Antibody Fv variants against pyrroline-5-carboxylate reductase

The target was pyrroline-5-carboxylate reductase from Enterobacteriaceae, or a portion of it: MEKKIGFIGCGNMGKAILGGLIASGQVLPGQIWVYTPSPDKVAALHDQYGINAAQNAQEVAQIADIVFGAVKPGIMVKVLSEISSSLNKDSLVVSIAAGVTLDQLARALGHDRKIIRAMPNTPSLVNAGMTSVTPNALVNAGRYS

The starting antibody Fv was: VH: QVQLQESGPGLVKPSETLSLTCTVSGFSVSSSDLHWVRQAPGKGLEWLGVIENPDDTDYNTPFTSRLTISVDTSKNQFSLKLSSVTAADTAVYYCARLLAPDGDHWGQGTLVTVSS VL: EIVLTQSPDFQSVTPKEKVTITCRASQSVETDLHWYQQKPDQSPKLLIKHATKLVSGIPSRFSGSGSGTDFTLTINSLEAEDAATYYCQQSLIDPWTFGQGTKLEIK

The site took in helical target residues N12, K15 and P39 to Q48, along with loop residues P37, S38 and K72. Heavy-chain R97, E52 and D56 formed salt bridges with target D40, K41 and K72, respectively, while light-chain D32 and K49 paired with target K15 and D47. Numbering is sequential along each chain. All structures and outcomes here were predicted by a model, and none was measured. Each step was compared with the reference, the best design up to that point.

1. Changing light-chain E to I at position 30 improved predicted binding and gave a new reference. The CDR-L1 glutamate had only grazed target G19, G20 and Y49, whereas isoleucine packed against target G19 and V126. A glycine leaves the helix surface exposed, and with valine alongside, this patch probably suited a hydrocarbon better than a carboxylate.

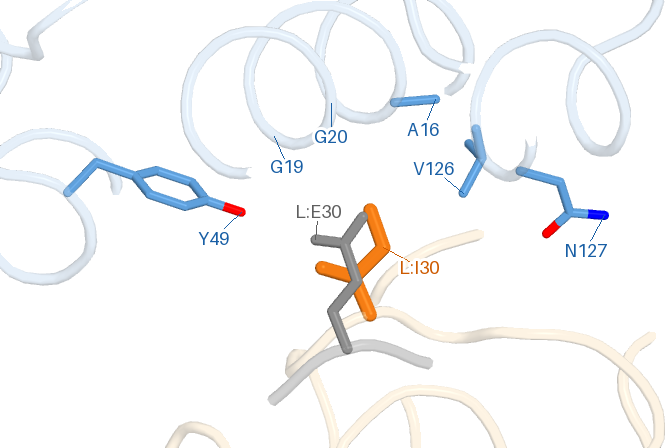
Light-chain E to I at position 30, with the old side chain gray, the new one orange, and target residues including G19 and V126 blue. Here and below, any dashes link polar atoms that lie close in one sampled model; the text goes by what most predictions agree on, which may be fewer bonds.

2. Heavy-chain R to T at position 97 was computed to be strongly unfavorable. The CDR-H3 arginine had formed a salt bridge with target D40, which a short, neutral threonine could hardly replace. That loss was the likely cause, although the variant could not be placed reliably on the target.

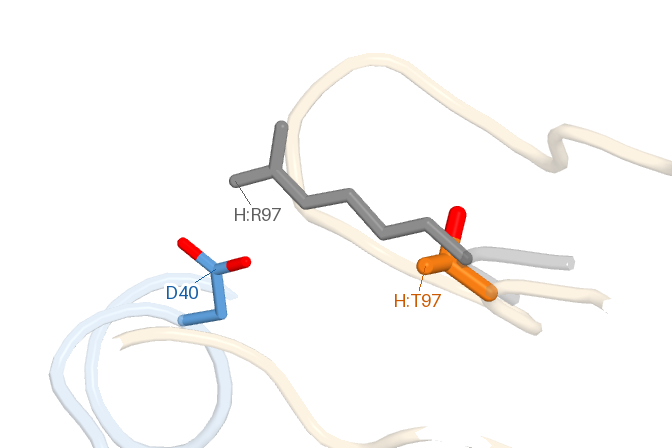
Heavy-chain R to T at position 97, with target D40.

3. Light-chain D to S at position 94 gave a poorer predicted binder. Serine kept the backbone hydrogen bond from CDR-L3 to target N12 but lost the aspartate's packing against it, perhaps because it was too small. A hydrogen bond from light-chain K53 to the target Q48 backbone also disappeared.

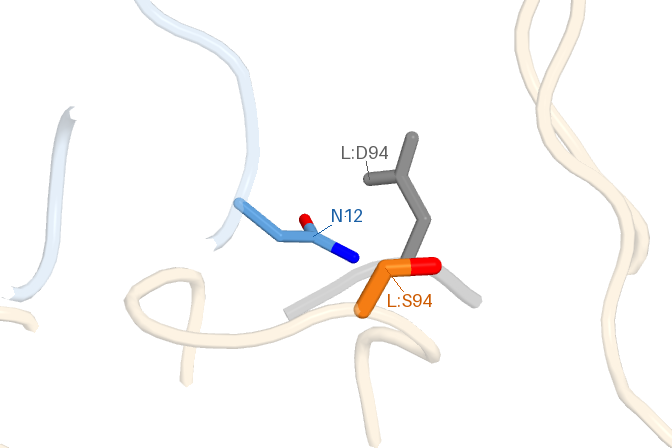
Light-chain D to S at position 94, with target N12.

4. Predicted binding was reduced by heavy-chain D to Y at position 56, in CDR-H2. Tyrosine still lay against target K72, but the salt bridge was gone, as was the backbone hydrogen bond between heavy-chain T57 and that lysine. Packing alone apparently did not compensate for the missing charge.

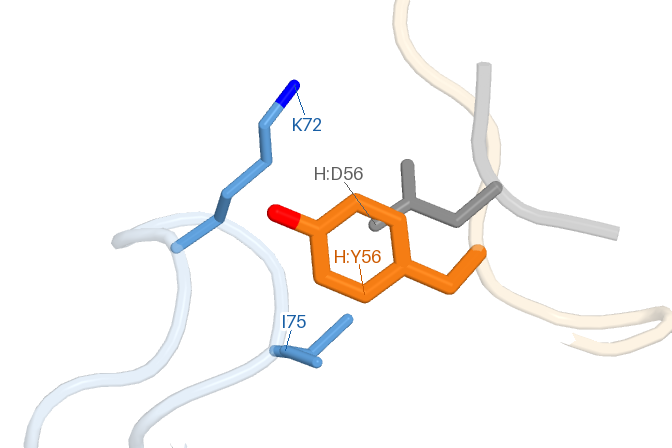
Heavy-chain D to Y at position 56, with target K72 and I75.

5. Light-chain S to Y at position 91 left predicted binding essentially unchanged and was not kept. The backbone hydrogen bond to target K15 persisted, and the ring added packing on target Q48. Light-chain T31 and H50 gained hydrogen bonds to target Q48 and D47, respectively, while light-chain K53 lost its own. The added contacts brought no evident benefit.

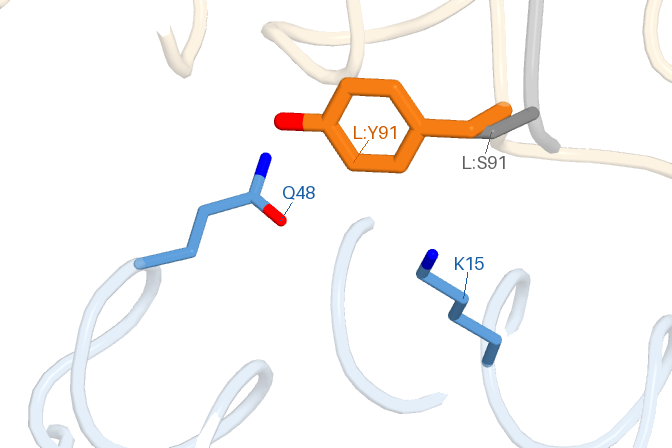
Light-chain S to Y at position 91, with target K15 and Q48.

6. Heavy-chain S to H at position 31 and heavy-chain A to T at position 100 together had a positive predicted effect, and both entered the reference. Histidine, like serine, only brushed target P39 and D40, while threonine made marginal contact with D40 where alanine had no consistent partner. Elsewhere, heavy-chain P101 gained packing on target D47 and light-chain L92 a backbone hydrogen bond to target K15, though light-chain K53 lost its bond to target Q48. The benefit may have been indirect and could not be assigned to either change alone.

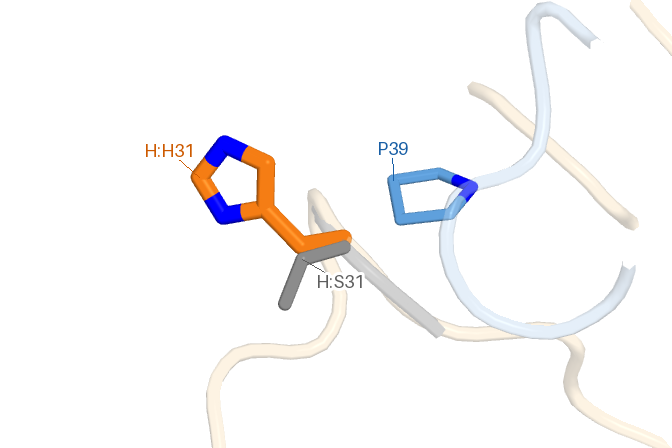
Heavy-chain S to H at position 31, with target P39.

7. Heavy-chain S to F at position 32 made a far poorer predicted binder. The CDR-H1 serine had been in only light contact with target D40, and the phenylalanine variant yielded no dependable binding geometry. There may have been no room for a ring, either against the target or within the antibody.

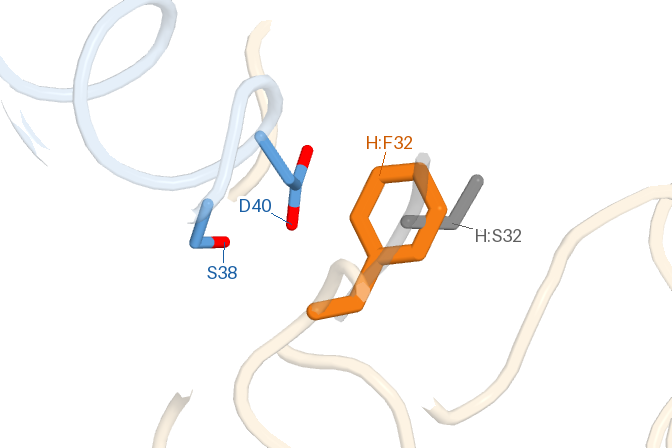
Heavy-chain S to F at position 32, with target S38 and D40.

8. With heavy-chain T to I at position 57, predicted binding stayed about the same, so threonine remained. Its backbone hydrogen bond to target K72 gave way to a glancing contact, while heavy-chain D58 picked up a salt bridge to the same lysine. The loss and gain may have cancelled.

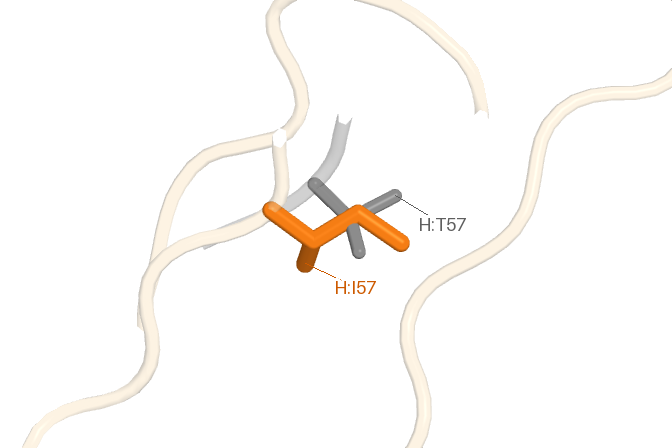
Heavy-chain T to I at position 57, with no target residue near enough to draw.

9. The predicted effect of heavy-chain D to H at position 33 was strongly negative. Histidine kept the backbone hydrogen bond and packing with target D40, removed a close approach of like charges there, and added packing on target K41. However, the aspartate's hydrogen bond to target S38 was lost. At target K15, light-chain D32 gained a salt bridge and light-chain L92 lost its backbone hydrogen bond. A compact partner for target S38 seemed to matter more than relief of the repulsion.

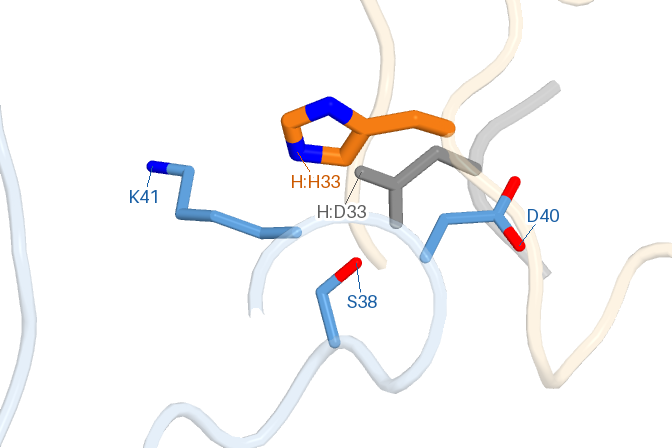
Heavy-chain D to H at position 33, with target S38, D40 and K41.

10. Light-chain D to S at position 32 was computed to be favorable and was carried forward. In the reference, the aspartate no longer paired with target K15 but still hydrogen-bonded to target Q48. Serine preserved that bond, and light-chain T31 and H50 gained hydrogen bonds to target Q48 and D47, respectively. A smaller, neutral residue may have let its neighbors settle against this acid-bearing helix.

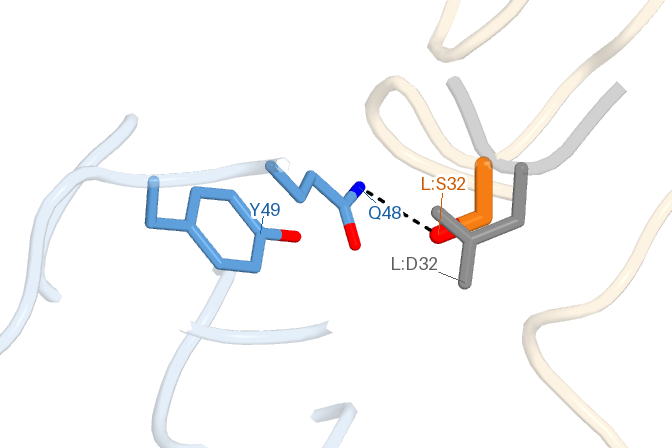
Light-chain D to S at position 32, with target Q48 and Y49.

11. Light-chain I to K at position 30 sharply reduced predicted binding. Lysine packed against target V126 and hydrogen-bonded to its backbone, but gave up the isoleucine's packing on target G19. Both glutamate and lysine had now fared worse than isoleucine, suggesting a preference for nonpolar cover over that glycine.

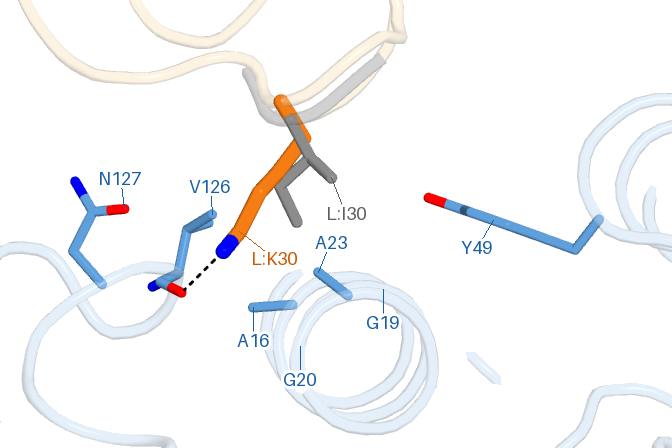
Light-chain I to K at position 30, with target residues including G19, G20 and V126.

12. A much poorer predicted binder resulted from light-chain L to W at position 92. Tryptophan retained the backbone hydrogen bond and packing with target K15 and also reached target A16. These contacts did not explain the drop, though the bulky indole may have been hard to accommodate.

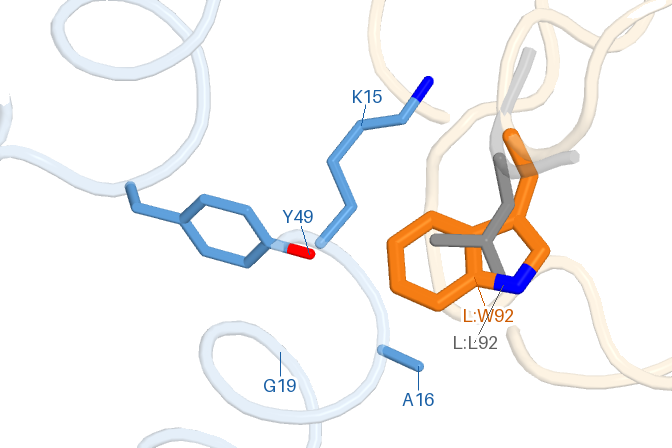
Light-chain L to W at position 92, with target K15, A16, G19 and Y49.

13. Heavy-chain T to Y at position 57, combined with heavy-chain R to N at position 97, was computed to be highly unfavorable. The antibody shifted on the target, and neither new residue held a consistent contact. Threonine had only skimmed target K72, so losing the arginine's salt bridge to target D40 was the likelier cause, in line with step 2, although this pair did not separate the effects.

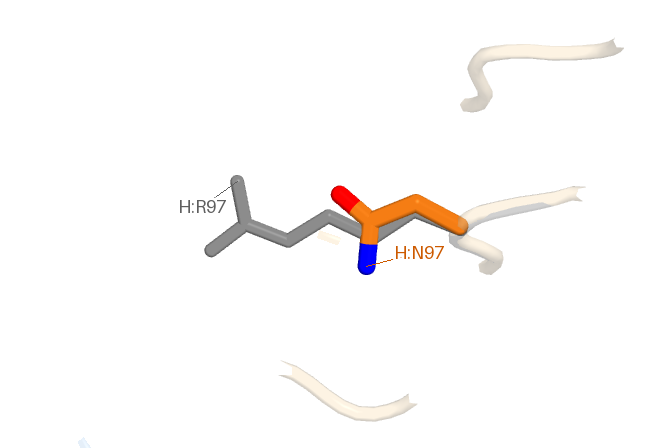
Heavy-chain R to N at position 97, with the old binder superimposed on the new pose and no target residue near enough to draw.

14. Light-chain S to L at position 28 together with light-chain D to L at position 94 had a roughly neutral predicted effect, and neither was kept. Leucine at 28 turned a faint contact with target V126 into packing, while leucine at 94 retained the backbone hydrogen bond to target N12. Heavy-chain D58 gained a salt bridge to target K72, and light-chain H50 lost its hydrogen bond to target D47. The changes could have been individually neutral or offset each other.

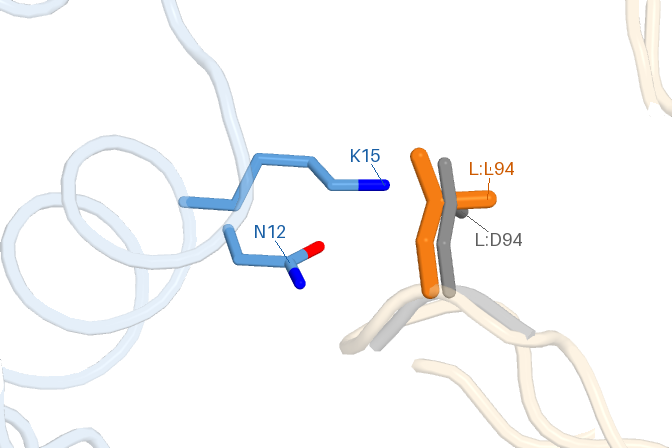
Light-chain D to L at position 94, with target N12 and K15.

15. Predicted binding was practically unchanged by heavy-chain S to A at position 32, and serine stayed. Both residues only grazed target D40. Set beside the phenylalanine of step 7, this suggested that small size mattered here more than the hydroxyl.

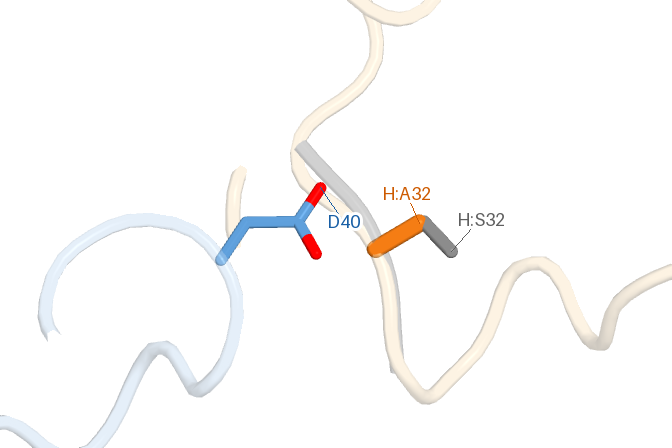
Heavy-chain S to A at position 32, with target D40.

16. Heavy-chain E to D at position 52 was computed to be about neutral, leaving the reference in place. The shorter acid still formed the salt bridge with target K41, and heavy-chain D33 also paired with that lysine. Either length of acidic side chain appeared adequate.

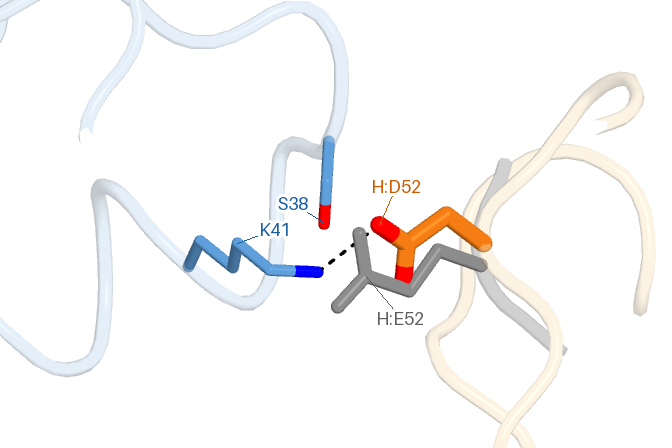
Heavy-chain E to D at position 52, with target S38 and K41.

The best design overall was the reference established at step 10: VH: QVQLQESGPGLVKPSETLSLTCTVSGFSVSHSDLHWVRQAPGKGLEWLGVIENPDDTDYNTPFTSRLTISVDTSKNQFSLKLSSVTAADTAVYYCARLLTPDGDHWGQGTLVTVSS VL: EIVLTQSPDFQSVTPKEKVTITCRASQSVITSLHWYQQKPDQSPKLLIKHATKLVSGIPSRFSGSGSGTDFTLTINSLEAEDAATYYCQQSLIDPWTFGQGTKLEIK

It was a far better predicted binder than the start, with a confidently modelled interface. It carried light-chain E to I at position 30 and D to S at position 32, plus heavy-chain S to H at position 31 and A to T at position 100.

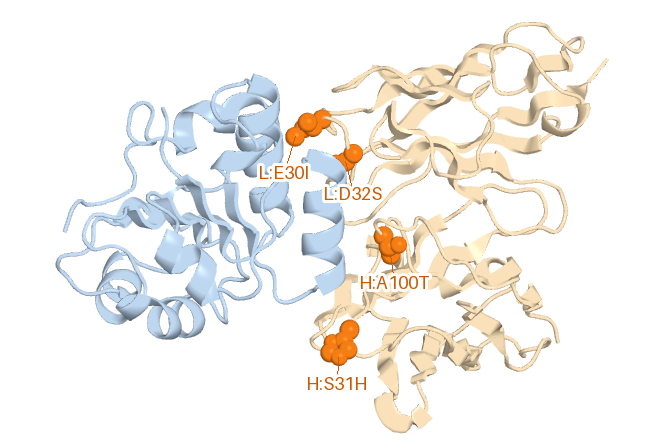
The whole final complex, with the target pale blue, the binder pale orange, and side chains that differ from the start as orange spheres.

On the heavy-chain side, the predictions favored complementary charges: arginine at 97 for target D40, aspartate at 56 for target K72, and either acid at 52 for target K41. They also favored aspartate at heavy-chain 33, within hydrogen-bonding reach of target S38, and a small residue at heavy-chain 32. Heavy-chain H31 and T100 were supported only as a pair.

On the light-chain side, they favored nonpolar isoleucine at 30 over target G19, small, neutral serine at 32 beside target Q48, leucine at 92 against target K15, and aspartate over serine at 94 by target N12. Light-chain K49 and H50 and heavy-chain P101 engaged target D47 but were never varied. The predictions argued against removing the heavy-chain salt bridges to target D40 or K72, placing a charge at light-chain 30, or introducing rings at heavy-chain 32 and 33 or light-chain 92.